The target is the bacterial outer membrane lipoprotein Blc: MRQLSVLLLAFLLGGCMSGARKEPLPTVASVDLQRMMGDWYVIANIPPWIEKDAVNSVENYRLDEDGNIPTTFTYRKKTFDGPRRKMTSKAFVVNRQTHAEWGVQFIWPIKAEYLIVWLADDYSVVIVGRSKRDYLWLMARRPQIPEAQLRELRQRITAMGYDVSKLRLVPQRWPEVPEKQ

The starting design is a 69-residue helical minibinder: LEEFKKALEKILEIILEYAKSPEEARRKMMSLKIVVMELDDPEIIEAAEKLLDEYDEKVDELEEEEEEQ

Predicted structure:
Amino acid sequence: MRQLSVLLLAFLLGGCMSGARKEPLPTVASVDLQRMMGDWYVIANIPPWIEKDAVNSVENYRLDEDGNIPTTFTYRKKTFDGPRRKMTSKAFVVNRQTHAEWGVQFIWPIKAEYLIVWLADDYSVVIVGRSKRDYLWLMARRPQIPEAQLRELRQRITAMGYDVSKLRLVPQRWPEVPEKQ
Amino acid sequence: LEEFKKALEKILEIILEYAKSPEEARRKMMSLKIVVMELDDPEIIEAAEKLLDEYDEKVDELEEEEEEQ
């Protein structure tokens, strides 16, 4: 009977879902937005082009009166005494049930997807990803995390469908030195 | 591919000309990158990243000139 062959083929195709980069990337079930605010040190990332050589990268989130999230991203280019750069944006909470899906807007009307895909219970470490698995940020409240934790989180990032070989460790050295020039 | 690179280069020149600050130029370049990502073509995305790197250096040169004033 051809029905059994069709069911077997559909089952095999379903098993290939593990290779689909565009499958939904699940978020955490709930985020307390107030606890997400403040400074986040970027520990590691799969960076967009502008962040590829950044050091001392820090994201700052604030919650405004409209429930939106003005953001400030600061970093040094290439070296700890390199030019300091700042880039501002505004994040909009897309999923109001979870607070774990934001749209980040640099210039109206374009919003970049921002998914909170893992968050430590104490809000000390977070992983932000995207459905395309193109970029990722591993961020922490402190400029370093334990090596054992980083190793565990690398495994989690791989399980999410990311190419973890693209993960860059972001150099963090604090306090900052004066800018050269 | 070459036609895309020429078109992108023209857009980037406009961004440098019209942006009011280095930060605004970079925000526009980031937004452009987001749009390019929607094409979902690795060759186009890689070419765009290379061109964006070149123009980021141009933004740095303009920023240095402003700081020297």
């Amino acid at each position: 009977m051809r029905q059994l062959s069709v069911l077997l083929l559909a089952f095999l195709l379903g098993g290939c879902m593990s290779g689909a980069r565009k499958e939904p990337l699940p978020t955490v079930a709930s985020v307390d937005l107030q606890r997400m605010m403040g400074d986040w040190y970027v520990i590691a990332n799969i960076p967009p082009w502008i962040e590829k050589d950044a050091v001392n990268s820090v994201e700052n989130y604030r919650l405004d009166e409209d429930g939106n999230i003005p953001t400030t991203f600061t970093y040094r280019k290439k070296t700890f005494d390199g030019p300091r750069r700042k880039m501002t944006s505004k994040a909009f909470v897309v999923n109001r049930q979870t607070h774990a899906e934001w749209g980040v807007q640099f210039i109206w009307p374009i919003k970049a997807e921002y998914l909170i895909v893992w968050l430590a219970d104490d809000y000390s470490v977070v992983i932000v990803g995207r459905s395309k698995r193109d970029y990722l940020w591993l961020m922490a409240r402190r400029p370093q995390i334990p090596e054992a934790q980083l190793r565990e989180l690398r495994q989690r990032i791989t399980a999410m469908g990311y190419d973890v070989s693209k993960l860059r460790l972001v150099p963090q050295r604090w306090p900052e030195v004066p800018e050269k020039q | 591919l070459e036609e895309f690179k020429k078109a992108l280069e023209k857009i980037l020149e406009i961004i440098l000309e019209y942006a009011k600050s280095p930060e605004e130029a970079r925000r526009k370049m980031m937004s452009l990158k987001i749009v390019v990502m929607e094409l979902d073509d690795p060759e186009i995305i890689e070419a765009a990243e290379k061109l964006l790197d070149e123009y980021d250096e141009k933004v740095d040169e303009l920023e240095e000139e402003e700081e020297e004033q």

The binder's second helix lies across a largely hydrophobic site formed by target Trp49, Ile50, Met87, Phe106, Ile107, Ile110 and Tyr135. Its third helix presents acidic side chains to target Lys52, Lys77 and Arg85. All structures and outcomes here come from computation, not from measurements of binding. Each trial mutates the best design so far, called the incumbent.

Trial 1 changes binder Asp60 to Tyr, and the result is a predicted loss. Asp60, on the third helix, forms salt bridges with target Lys77 and Arg85, which a neutral tyrosine cannot make. The missing charge is a plausible cause, but the mutant cannot be placed reliably on the target, so its contacts are unknown.

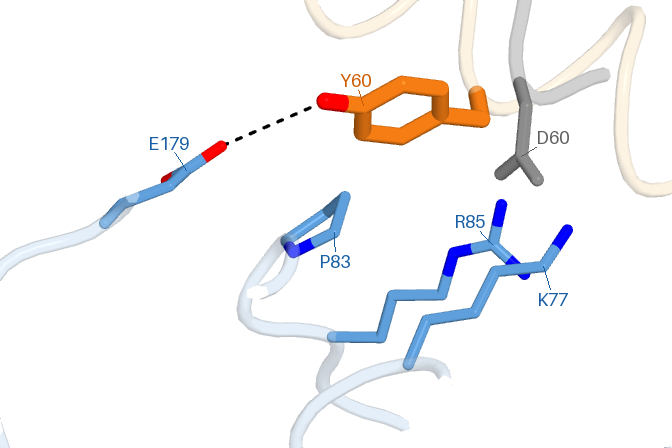
Binder Asp60 to Tyr beside target Lys77 and Arg85, with the old side chain gray, the new one orange and target residues blue. Dashes in these pictures mark polar contacts in a single prediction; the description keeps to bonds found in a majority of the models.

Trial 2 combines binder Lys33 to Leu with Asp53 to Glu, for a large predicted gain. Lys33 rests against target Trp49 and hydrogen bonds to target Tyr135; leucine gives up that bond but stays against the tryptophan. Asp53 has a salt bridge to target Lys52, whereas Glu53 only grazes that area. Meanwhile, binder Glu49 takes up the polar interactions with target Lys52 and Tyr135. A nonpolar side chain may suit the aromatic ring better while a neighbor satisfies the polar groups, though neither mutation is tested alone. Both enter the new incumbent.

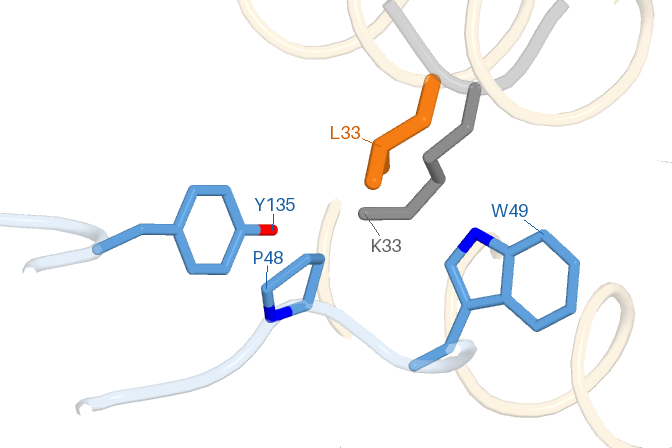
Binder Lys33 to Leu, with target Pro48, Trp49 and Tyr135.

In trial 3, binder Ile34 to Val and Asp40 to Glu leave the prediction essentially unchanged. The shorter valine keeps target Ile110 and Ala112 but no longer reaches Phe106. Glu40, in a binder loop, forms a salt bridge with target Lys132, which Asp40 hardly meets, while the backbone of binder Met37 loses its hydrogen bond to that lysine. These effects may cancel or may each be small. Neither mutation is kept.

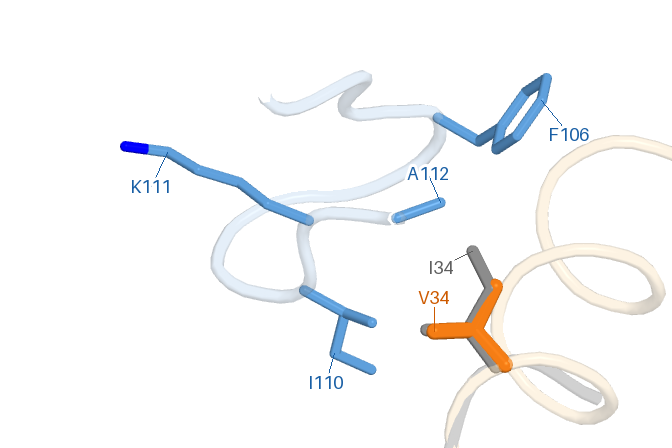
Binder Ile34 to Val near target Phe106, Ile110 and Ala112.

Trial 4 pairs binder Arg27 to Lys with Met37 to Gln and comes out level with the incumbent. Like arginine, Lys27 lies along target Met87, Phe106 and Ile107, but its hydrogen bonding moves from the Phe106 backbone to target Thr88. Gln37 keeps methionine's contacts and adds a hydrogen bond to target Tyr135. Polar contacts elsewhere are both made and broken, with no apparent net benefit, and the incumbent stays.

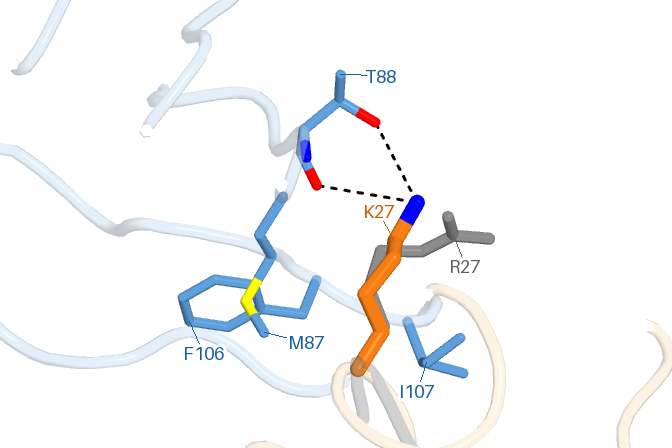
Binder Arg27 to Lys among target Met87, Thr88, Phe106 and Ile107.

Trial 5 changes binder Met37 to Leu and brings a predicted gain. Both side chains sit against target Tyr135, and the backbone hydrogen bond from this position to target Lys132 disappears, so the contacts alone do not explain the improvement. Leucine, less flexible than methionine or glutamine, may settle against the ring at a lower cost. Leu37 is carried forward.

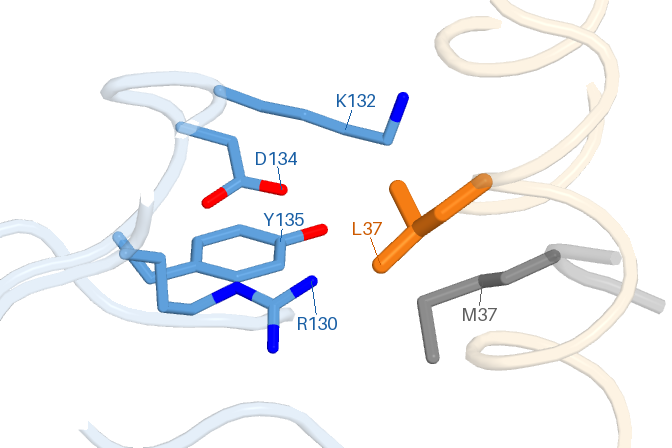
Binder Met37 to Leu, with target Arg130, Lys132, Asp134 and Tyr135.

Binder Leu37 to Asp and Asp40 to Thr, made together in trial 6, produce a large predicted loss. Asp37 leaves target Tyr135 for salt bridges with target Arg130 and Lys132, but also sits near the negative charge of target Asp134. Binder Leu33 loses its own contact with the tyrosine, while position 40 remains peripheral. The new ion pairs seem unable to repay the lost aromatic contact and the repulsion, although a contribution from Thr40 cannot be excluded.

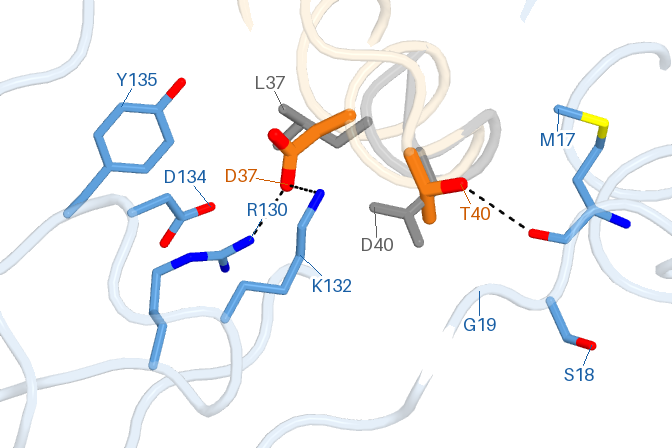
Binder Leu37 to Asp and Asp40 to Thr near target Arg130, Lys132, Asp134 and Tyr135.

Trial 7, binder Lys28 to Met, makes no appreciable predicted difference. Either side chain leans on target Ile107, which suggests that the hydrocarbon portion of lysine already supplies what this contact needs. Lys28 stays.

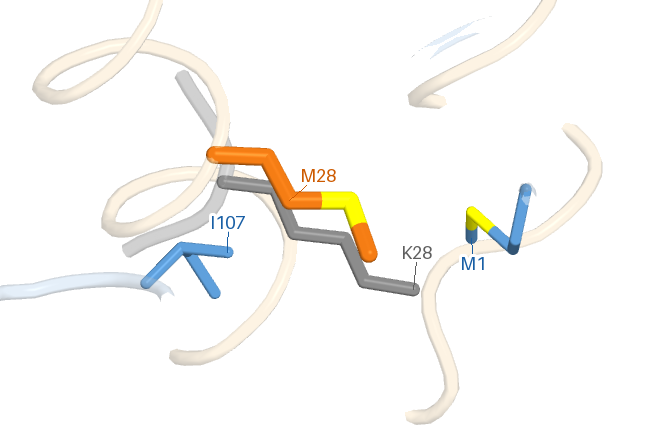
Binder Lys28 to Met beside target Met1 and Ile107.

Trial 8 makes binder Arg27 to Lys and Leu52 to Lys, and a large predicted loss follows. Lys27 keeps arginine's nonpolar contacts while switching its hydrogen bond from the backbone of target Phe106 to that of Thr88. The lysine at binder position 52 still meets target Trp49, but brings a charge where leucine was nonpolar. Binder Asp56 also loses its salt bridge to target Lys77, and binder Glu23 its contact with target Lys86. Since Lys27 is tolerated in trial 4, suspicion falls on position 52, though that mutation is not isolated.

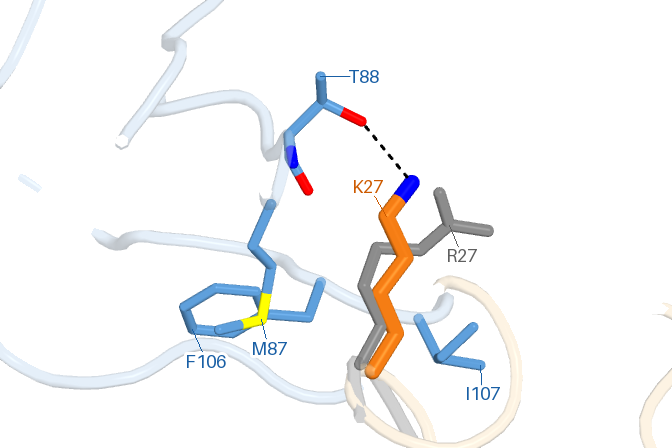
Binder Arg27 to Lys, with target Met87, Thr88, Phe106 and Ile107.

In trial 9, binder Met30 to Gly causes a large predicted loss. Methionine spans target Trp49, Met87 and Phe106 in the middle of the site, whereas glycine scarcely reaches the tryptophan. Binder Leu33 also parts from target Tyr135, and binder Glu49 loses its hydrogen bond to the target Trp49 backbone. Removing the side chain probably leaves a cavity, and glycine may loosen the helix as well.

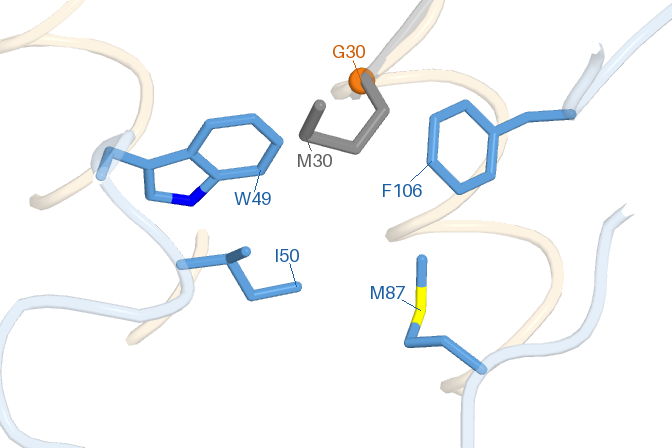
Binder Met30 to Gly among target Trp49, Ile50, Met87 and Phe106.

Trial 10 changes binder Glu66 to Ala, and the prediction holds steady. This position lies near the end of the third helix, where neither residue makes lasting contact with the target. The mutation is not adopted.

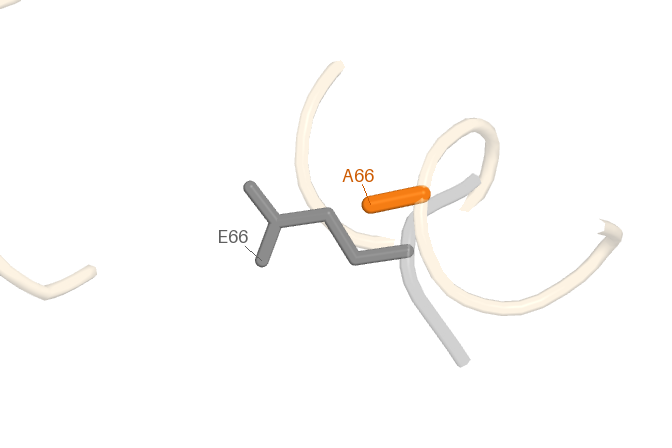
Binder Glu66 to Ala, with no target residue close enough to be drawn.

Trial 11 joins binder Glu23 to Ala with Ile34 to Glu, giving a predicted loss. Glu23 lies against target Lys86 and Met87 and hydrogen bonds to the backbone and side chain of target Thr88; alanine retains only a glancing contact with Lys86. Glu34 gains a salt bridge to target Arg130, but loses Phe106 and puts a charge beside target Ile110 and Ala112. Binder Arg27 also loses its hydrogen bond to target Phe106. Either mutation could be responsible.

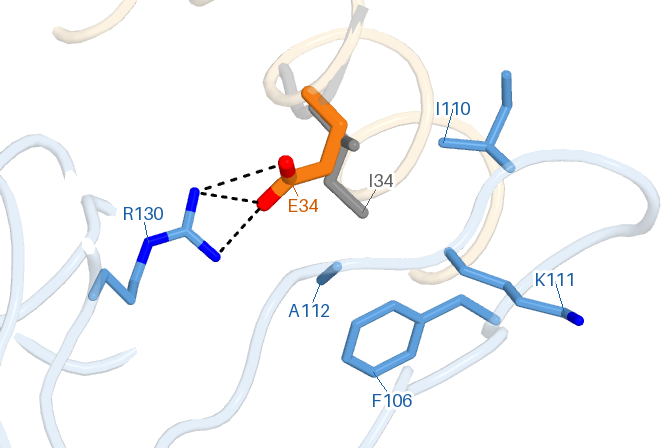
Binder Ile34 to Glu near target Phe106, Ile110, Ala112 and Arg130.

Binder Val35 to Leu, in trial 12, is predicted to be neutral. Valine touches target Leu12 and Ile110, and leucine keeps only Ile110. The extra bulk appears to add nothing, so Val35 remains.

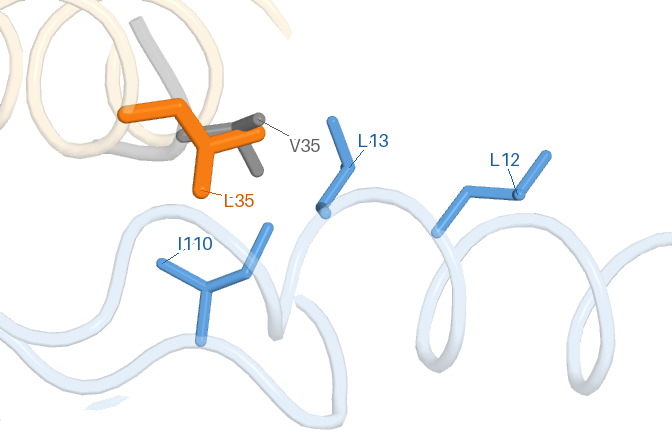
Binder Val35 to Leu beside target Leu12, Leu13 and Ile110.

Trial 13 changes binder Leu52 to Met, with neither a predicted gain nor a loss. Methionine takes over the contact with target Trp49, and added contacts from binder Met30 to target Ile50 and binder Glu49 to target Pro48 bring no evident benefit. Read alongside trial 8, this is consistent with a preference for a nonpolar residue here. The incumbent keeps leucine.

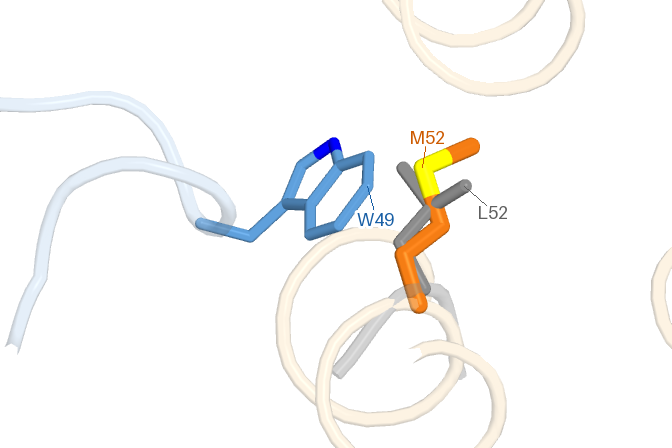
Binder Leu52 to Met next to target Trp49.

In trial 14, binder Lys28 to Arg leaves the prediction where it was. Arginine preserves both the positive charge and the contact with target Ile107, and its guanidinium group finds no new partner on the target. It is not kept.

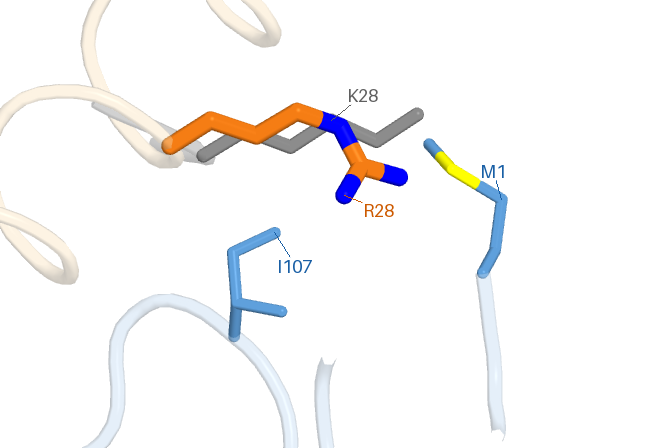
Binder Lys28 to Arg, with target Met1 and Ile107.

Trial 15 takes binder Lys28 to Phe and roughly ties with the incumbent, which stays. The ring meets target Ile107 just as lysine does. With charged, aliphatic and aromatic residues faring alike, this position seems to place few demands on side-chain chemistry.

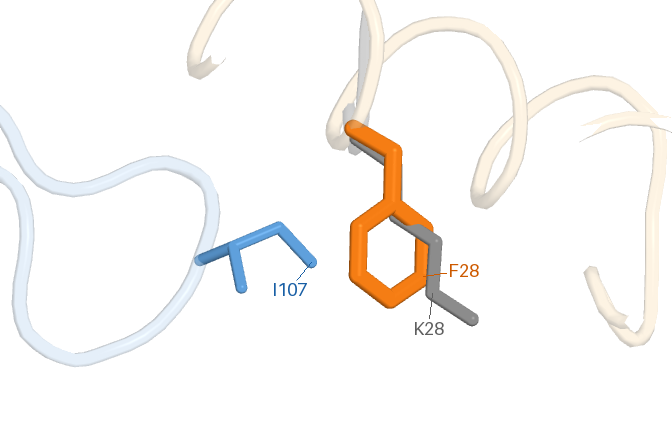
Binder Lys28 to Phe beside target Ile107.

Trial 16 combines binder Ile34 to Val with Glu53 to Asp, for no clear predicted change. Valine again gives up target Phe106 while keeping Ile110 and Ala112. Asp53 preserves the salt bridge that Glu53 makes to target Lys52 in this incumbent, and also rests against that lysine and target Trp49. Either acid appears acceptable at position 53, unless the paired mutations mask each other. Neither is carried forward.

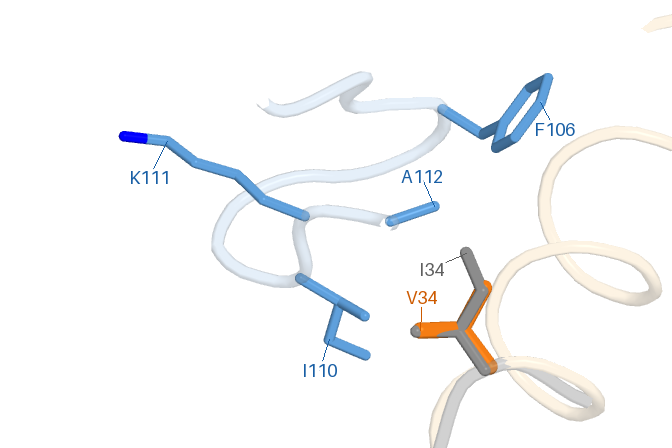
Binder Ile34 to Val, with target Phe106, Ile110, Lys111 and Ala112.

Trial 17 changes binder Arg27 to Tyr, at a predicted loss. Tyrosine still covers target Met87, Phe106 and Ile107, with its hydrogen bond moved from the Phe106 backbone to the backbone of target Thr88. Lysine makes a similar switch without penalty in trial 4, so the likelier cause lies a helical turn away. There, binder Glu23 loses its contacts with target Lys86 and Met87 and its hydrogen bond to the Thr88 backbone, perhaps crowded out by the rigid ring.

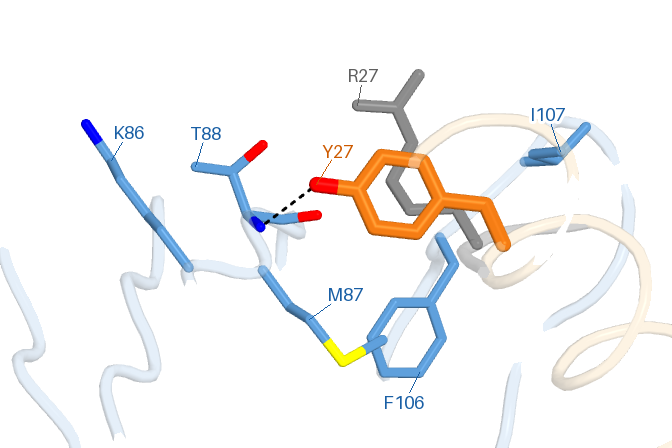
Binder Arg27 to Tyr among target Lys86, Met87, Thr88, Phe106 and Ile107.

The best design overall is the incumbent from trial 5, carrying Lys33 to Leu, Met37 to Leu and Asp53 to Glu. It represents a large predicted gain over the start, and its interface is modelled with confidence. Its sequence is: LEEFKKALEKILEIILEYAKSPEEARRKMMSLLIVVLELDDPEIIEAAEKLLEEYDEKVDELEEEEEEQ

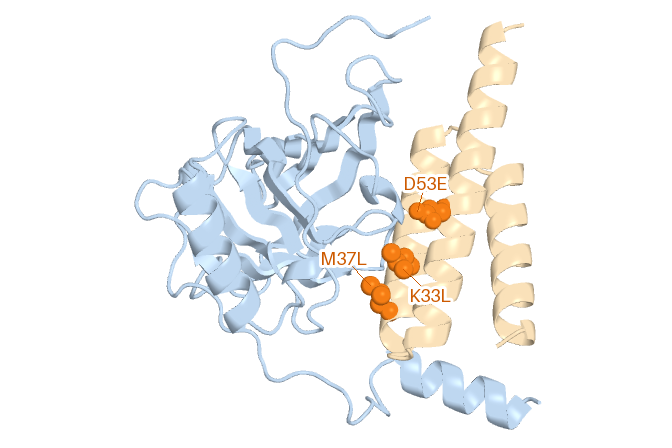
The final complex, with the target pale blue, the binder pale orange and the side chains that differ from the start as orange spheres.

The predictions favor a continuous nonpolar face on the binder's second helix. Met30 fills the space between target Trp49, Met87 and Phe106, while Leu33 and Leu37 cover target Trp49 and Tyr135 between them. Isoleucine or valine suits binder position 34, against target Ile110 and Ala112. From the third helix, leucine or methionine at position 52 adds to the cover on target Trp49.

Around that face, they favor polar partners. Binder Glu23 hydrogen bonds to target Thr88, and a long, flexible residue such as Arg27 fits beside it. Acids at binder positions 53, 56 and 60 face target Lys52, Lys77 and Arg85, while binder Glu49 hydrogen bonds to target Tyr135 and the Trp49 backbone. Binder positions 28, 35 and 66 tolerate the substitutions tried without improving.

The predictions argue against glycine at binder position 30 and tyrosine at 27 or 60. Less certainly, because the evidence comes from paired mutations, they also argue against trimming Glu23 or placing a charge at 34, 37 or 52, even where that charge finds a salt bridge.